Student: How does a small binder hold on to helices whose greasy side chains lie among charged ones? The target is cilia- and flagella-associated protein 58 isoform B from Neognathae, possibly just one domain of it.

Target sequence: MFVVYLSHFIKEKSGKPYLEESEFEELEKEFQDVINLLKGDKTLEKFRIEYEKLHAVMKKSHENEKRLMEKCRELNAELVVNSSKVAALTKLTKDDQETISSMKTVKF

Starting minibinder: MSIEAIKALFKKILYKVEIHFERLEFLRQIAELIVAELRIKRAIGGDDDAEDLIEEVEEDLEEIEEDMDEQLKAFKEFMKAMAEED

Computed backbone of the complex, before any changes:
Amino acid sequence: MFVVYLSHFIKEKSGKPYLEESEFEELEKEFQDVINLLKGDKTLEKFRIEYEKLHAVMKKSHENEKRLMEKCRELNAELVVNSSKVAALTKLTKDDQETISSMKTVKF
Amino acid sequence: MSIEAIKALFKKILYKVEIHFERLEFLRQIAELIVAELRIKRAIGGDDDAEDLIEEVEEDLEEIEEDMDEQLKAFKEFMKAMAEED
């Protein structure tokens, strides 16, 4: 259940907002444009400093999203393998339950 | 350029920052859920094949959580600076 949901959510996320790589590129340009506008005004220096900190953190955060997406793909692949093992074991258990039920109908 | 025009540009950028933060939080929650599921299945089946991956992911999640705290702090400090320019 979660394996199918997670896989669909990551690959076929529709109607939910998120930033694609091209949108991160646009965001980077927007950060730089605003930083350049702020450089010429000493009355905004404190504001520029906090804005540059936000920019630096956002660049790190973008790398963290890519790293976490890759880890989620690896985890999902492992969960699929484990789900296949559980499904096989469940089938064996179900076969045993049918044998037990069949034996109950035997009067001896 | 007026301070109001600069604030309008910032609102656009901050909206994108917020979208990204929410997605990163969601991915973190998904990773934690999968790790928990794999640990339960390991305990039941005695299978250690995923142990190295689980440990690697948990280390990454700790680092990412710290970076997310820094991101939230940077966002709050920027919002404070923006309010002070009013």
């Amino acid at each position: 259940m979660f394996v199918v949901y997670l896989s669909h959510f990551i690959k076929e996320k529709s109607g939910k907002p998120y930033l694609e790589e091209s949108e991160f590129e646009e965001l980077e340009k927007e950060f730089q444009d605003v930083i350049n506008l702020l450089k010429g005004d000493k009355t905004l220096e404190k504001f520029r400093i906090e804005y540059e900190k936000l920019h630096a953190v956002m660049k790190k955060s973008h790398e963290n999203e890519k790293r976490l997406m890759e880890k989620c793909r690896e985890l999902n692949a492992e969960l699929v393998v484990n789900s296949s093992k559980v499904a096989a074991l469940t089938k064996l258990t179900k076969d045993d339950q049918e044998t037990i039920s069949s034996m109950k109908t035997v009067k001896f | 350029m007026s301070i109001e025009a600069i604030k309008a540009l910032f609102k656009k950028i901050l909206y994108k920052v917020e979208i990204h933060f929410e997605r990163l939080e969601f991915l973190r929650q998904i990773a934690e859920l999968i790790v928990a599921e794999l640990r339960i299945k390991r305990a039941i089946g005695g299978d250690d094949d995923a142990e190295d991956l689980i440990e690697e992911v948990e280390e990454d999640l700790e680092e990412i959580e710290e970076d997310m705290d820094e991101q939230l702090k940077a966002f709050k400090e920027f919002m404070k600076a923006m309010a002070e320019e009013d």

Tutor: It has to cover the hydrocarbon without stranding charges away from water or a partner. Every structure and change in binding here is predicted, not measured. Each step edits the parent sequence, the best binder so far.

Student: After p.Leu14Tyr, how well does it bind?

Tutor: Probably less well than before. Binder Leu14 grazes target Leu54, while tyrosine finds no lasting partner. Binder Phe10 also loses target Val34 and Phe47, so the larger ring may disturb nearby packing.

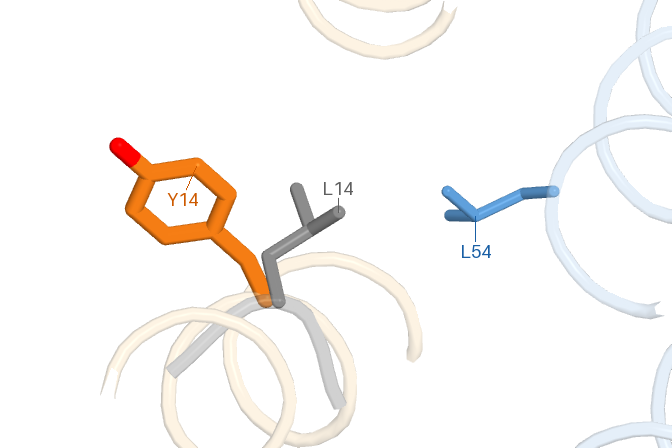
The p.Leu14Tyr edit beside target Leu54, with the old side chain gray, the new one orange and target residues blue. In every panel, a dashed line is a polar contact in that particular model; the text goes by what most predictions agree on, which may be fewer bonds.

Student: Quick check on p.Glu63Gln: gain, loss, or wash?

Tutor: A large predicted loss. In the binder's second helix, Glu63 forms a salt bridge with target Arg67. Glutamine, similar in size but neutral, merely brushes target Lys60 and Asn64, which suggests the charge matters.

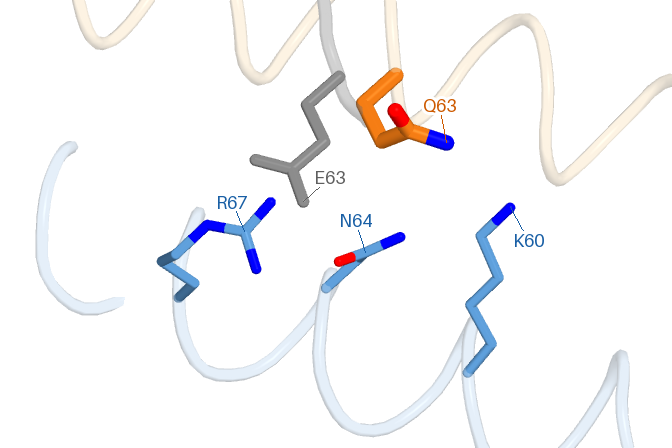
The p.Glu63Gln edit with target Lys60, Asn64 and Arg67.

Student: Keep or toss p.Lys16Tyr?

Tutor: Toss; predicted binding worsens sharply. Binder Lys16 lies against target Leu19 and Leu27 and pairs with Glu26 and Glu30. Tyrosine cannot form those salt bridges, though its placement is too uncertain to say what it does instead.

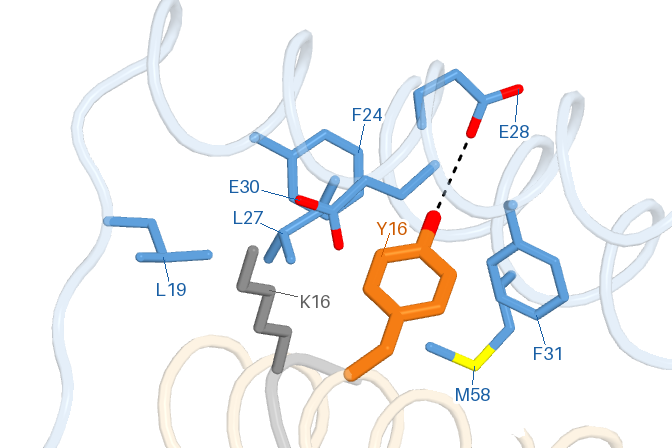
The p.Lys16Tyr edit with target Leu19, Leu27 and Glu30.

Student: How does the binder fare with p.Phe26Ile?

Tutor: Probably far worse. Binder Phe26, in the first helix, rests against target Phe9; isoleucine meets target Ile10 and Ser14 instead. A branched chain seems a poor substitute for ring-to-ring contact.

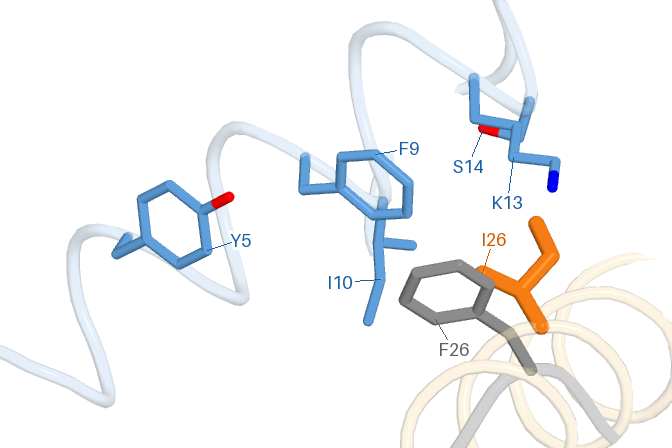
The p.Phe26Ile edit with target Phe9, Ile10 and Ser14.

Student: Is p.Arg28Met a gain, loss, or wash?

Tutor: A predicted loss. Methionine settles against target Leu68, which binder Arg28 only skims. That looks favorable locally, but contacts with target Phe47, Leu54 and Leu79 drop away elsewhere, for no obvious reason.

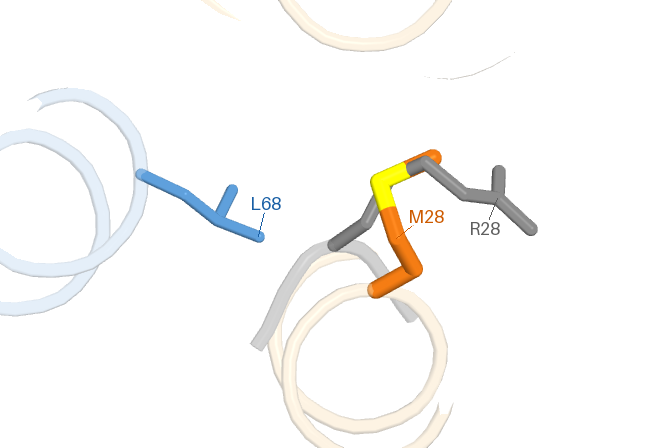
The p.Arg28Met edit with target Leu68.

Student: And p.Leu27Asn, keep or toss?

Tutor: Toss; expected binding falls steeply. Binder Leu27 covers target Leu68 and Met69. Asparagine keeps Met69 and hydrogen-bonds to target Glu65, but leaves Leu68. The polar bond apparently cannot repay the lost hydrophobic cover.

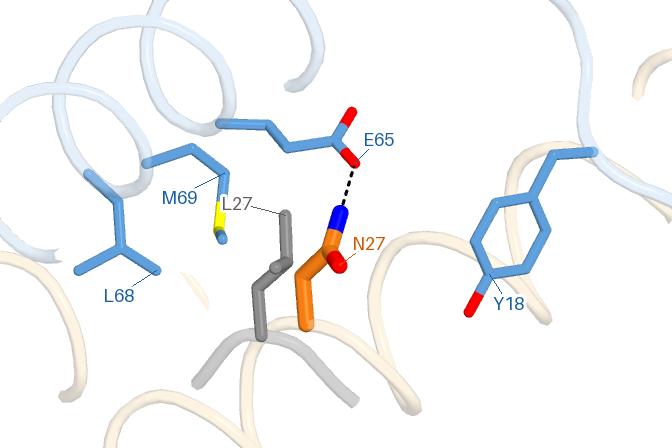
The p.Leu27Asn edit with target Glu65, Leu68 and Met69.

Student: How well does it bind after p.Leu27Phe?

Tutor: Probably much less well. The ring still reaches target Leu68 and Met69, but binder Asp49 and Asp60 lose their salt bridges. Taken with asparagine, this suggests the position needs leucine's shape as well as its greasiness.

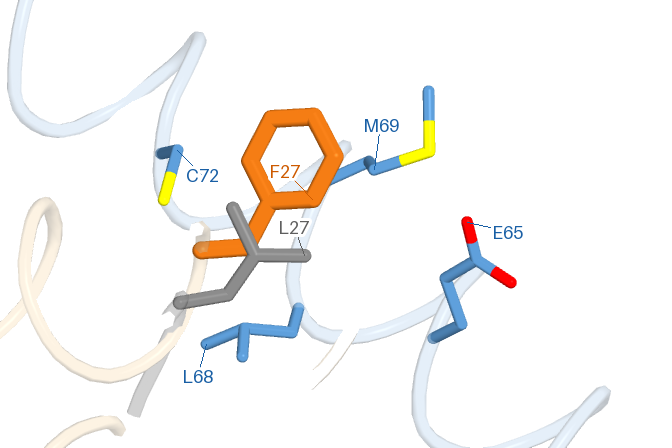
The p.Leu27Phe edit with target Leu68 and Met69.

Student: Gain, loss, or wash for p.Arg23Lys?

Tutor: A loss, as modelled. Lysine preserves binder Arg23's contact with target Tyr18 and its salt bridge to Glu65. Arginine's broad, flat tip may fit better, but the local contacts don't explain the drop.

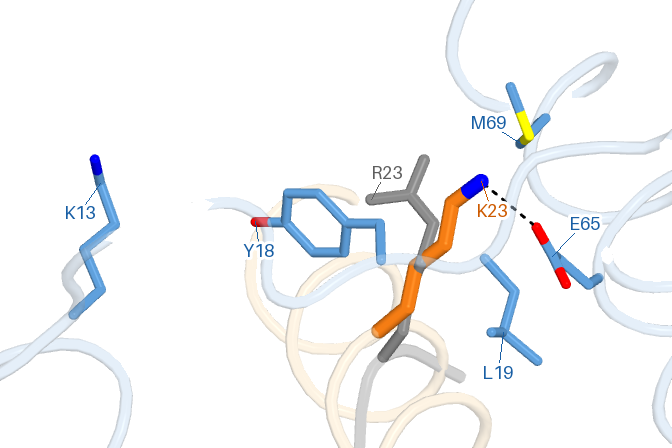
The p.Arg23Lys edit with target Tyr18 and Glu65.

Student: Do we keep or toss p.Phe78Trp?

Tutor: Toss; computed binding is far weaker. Late in the binder's second helix, Phe78 nestles among target Phe47, Glu50, Tyr51 and Leu54. Tryptophan retains only Glu50, so it is presumably too bulky for that spot.

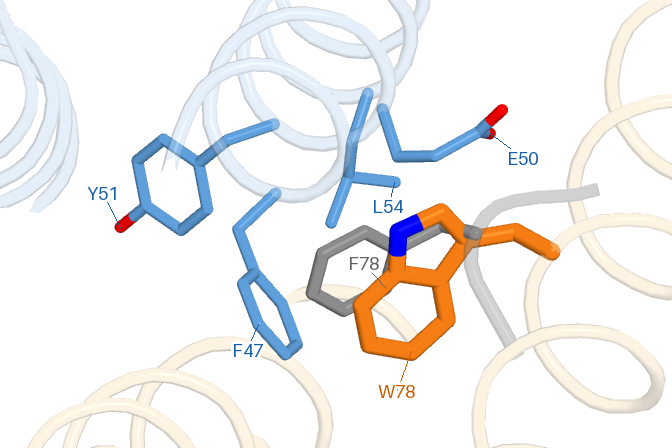
The p.Phe78Trp edit with target Phe47, Glu50, Tyr51 and Leu54.

Student: What happens to binding with p.Glu77Arg?

Tutor: It probably weakens. Binder Glu77 sits near target Glu50, so reversing the charge might seem helpful. Yet arginine forms no stable contact with the target. Why removing the repulsion should hurt is unclear.

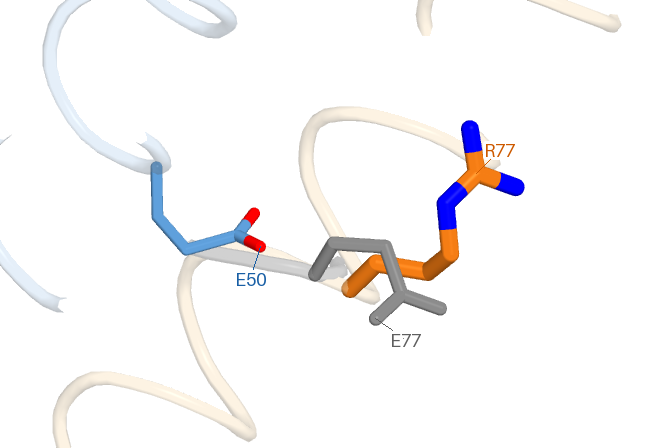
The p.Glu77Arg edit with target Glu50.

Student: Quick check on p.Ile64Thr: gain, loss, or wash?

Tutor: A large predicted loss. Binder Ile64 leans on target Asn64 and Leu68, and threonine holds neither. Being shorter and more polar, it likely leaves that surface poorly covered.

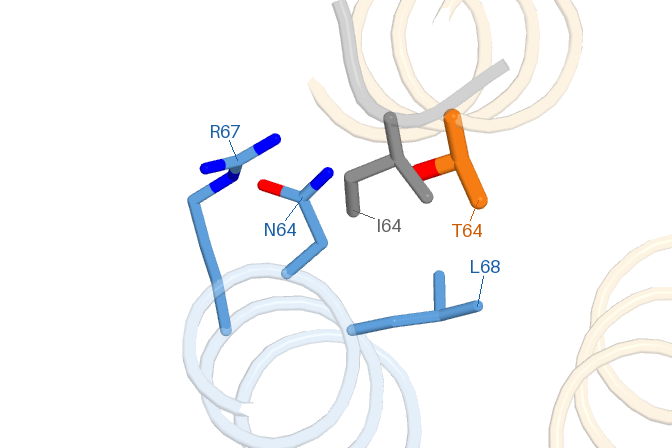
The p.Ile64Thr edit with target Asn64, Arg67 and Leu68.

Student: Keep or toss p.Ala74Lys?

Tutor: Toss; predicted binding worsens. Binder Ala74 tucks against target Leu54 and Val57, whereas lysine makes no consistent contact. A long, charged chain seems ill suited to this close, nonpolar spot.

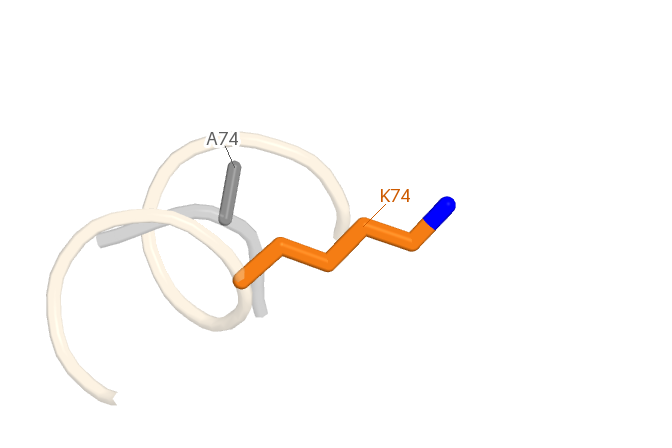
The p.Ala74Lys edit, with the old binder laid onto the new pose and no target residue near enough to draw.

Student: After p.Val35Glu, how well does it bind?

Tutor: Probably far less well. Binder Val35 sits against target Leu75, which glutamate scarcely reaches. Burying a carboxylate beside leucine would be costly. Farther off, binder His20 loses hydrogen bonds to target Glu65 and the Ser61 backbone.

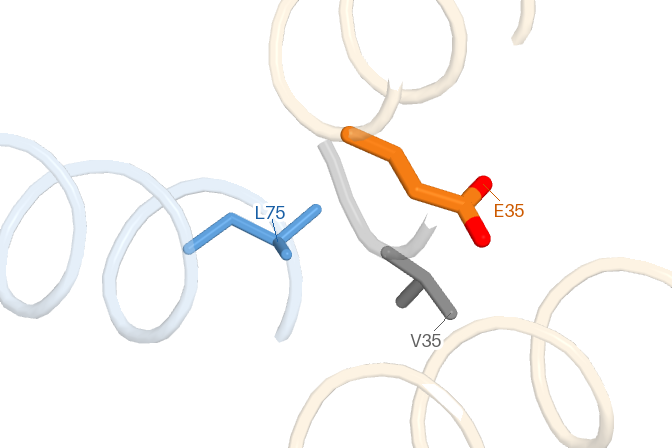
The p.Val35Glu edit with target Leu75.

Student: Is p.Ile13Tyr a gain, loss, or wash?

Tutor: A predicted loss. Binder Ile13 fits against target Leu27, Glu30 and Phe31. Tyrosine keeps Leu27 but trades the others for target Tyr51, Leu54 and a hydrogen bond to His55. The new partners apparently don't make up for the original fit.

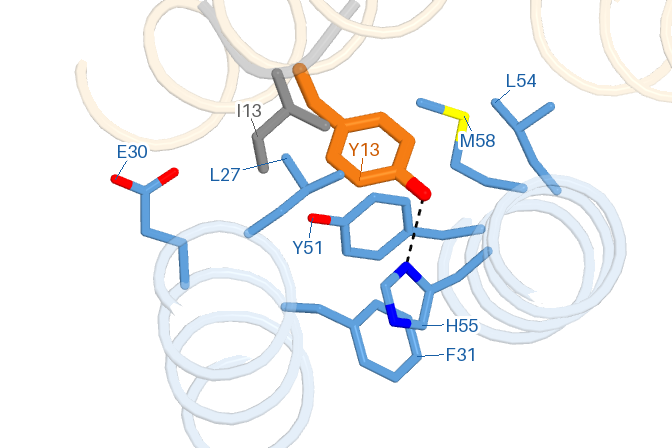
The p.Ile13Tyr edit with target Leu27, Glu30, Phe31, Tyr51, Leu54 and His55.

Student: And p.Leu38Ile, keep or toss?

Tutor: Toss; modelled binding drops sharply. Binder Leu38 spans target Glu78, Leu79 and Asn82, while isoleucine shifts to Leu75 and Leu79. The two are isomers, so branching nearer the backbone is the likely trouble.

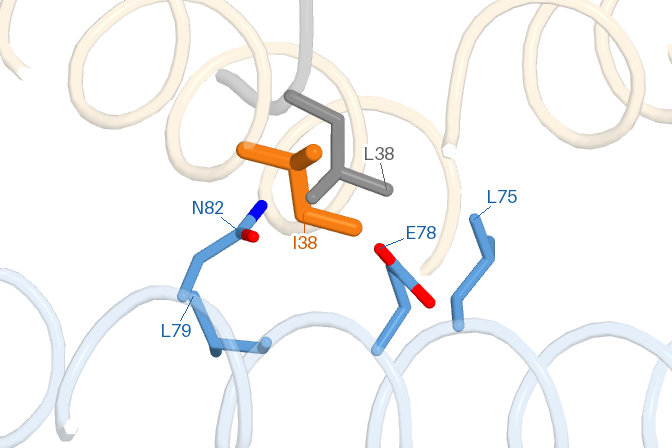
The p.Leu38Ile edit with target Leu75, Glu78, Leu79 and Asn82.

Student: How does the binder fare with p.Asp49Val?

Tutor: Probably better than before, so this becomes the parent sequence. Asp49, in the loop between the binder's helices, pairs with target Lys85. Valine gives that up and only grazes target Glu78 and Asn82. Removing a negative charge near Glu78 may help, though the contacts don't settle it.

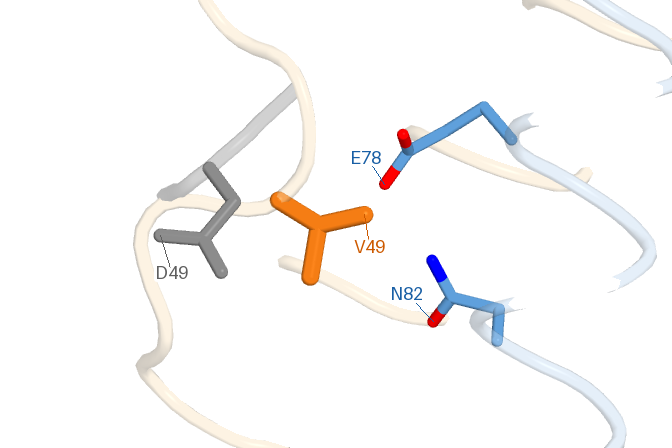
The p.Asp49Val edit with target Glu78 and Asn82, the old binder laid onto the new pose.

Student: Gain, loss, or wash for p.Phe10Met?

Tutor: A predicted gain, and it is carried forward. Binder Phe10 touches target Val34, Phe47 and Tyr51; methionine keeps them and adds Leu38. Its flexible chain may follow this hydrophobic patch better than a rigid ring. Binder Ile6 also reaches target Leu38, although binder Arg23 loses its salt bridge to target Glu65.

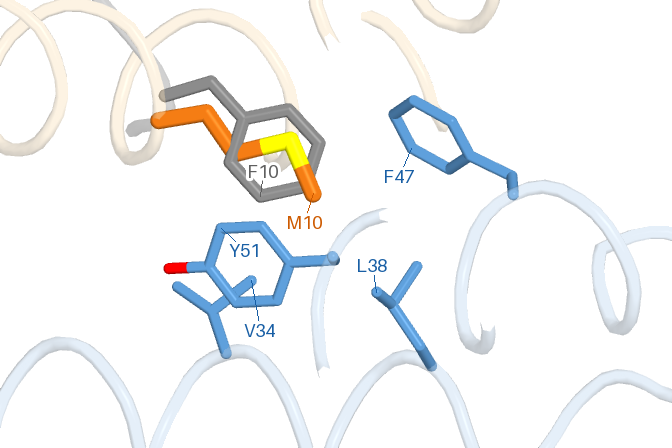
The p.Phe10Met edit with target Val34, Leu38, Phe47 and Tyr51.

Student: Which design comes out best?

Tutor: The one carrying p.Asp49Val+p.Phe10Met. It is predicted to bind better than the start, with a confidently modelled interface.

Final sequence: MSIEAIKALMKKILYKVEIHFERLEFLRQIAELIVAELRIKRAIGGDDVAEDLIEEVEEDLEEIEEDMDEQLKAFKEFMKAMAEED

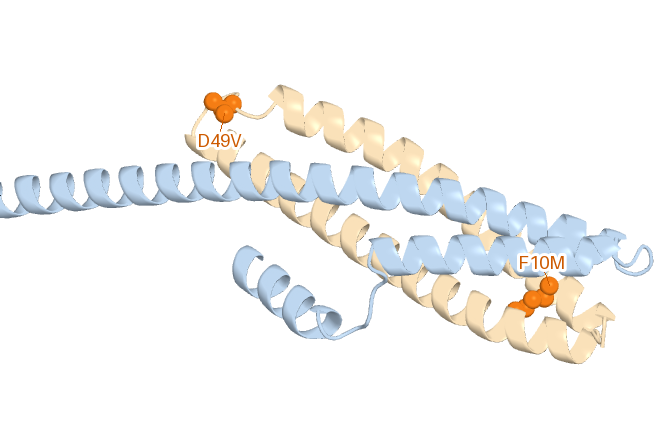
The whole final complex, target pale blue and binder pale orange, with p.Asp49Val+p.Phe10Met shown as orange spheres.

Student: So what does this target want from a binder?

Tutor: The predictions favor closely fitted nonpolar side chains along both binder helices. That means flexible methionine at 10, phenylalanine at 26 and 78, leucine at 27 and 38, isoleucine at 13 and 64, valine at 35 and a small alanine at 74. Together they cover the target's greasy surface, including Phe9, Phe31, Phe47, Tyr51, Leu68, Leu75 and Leu79.

They also favor particular charges: binder Lys16 facing target Glu30, binder Glu63 facing target Arg67, and arginine over lysine at binder position 23. Binder His20 hydrogen-bonds to target Ser61 and Glu65, though it is never edited. At loop position 49, valine is preferred to aspartate despite the lost salt bridge.

They argue against larger rings at binder positions 13, 14, 27 and 78, and against polar or charged groups at 27, 35, 64 and 74. Avoid assuming that a similar side chain will fit, or that a charge reversal will find its partner.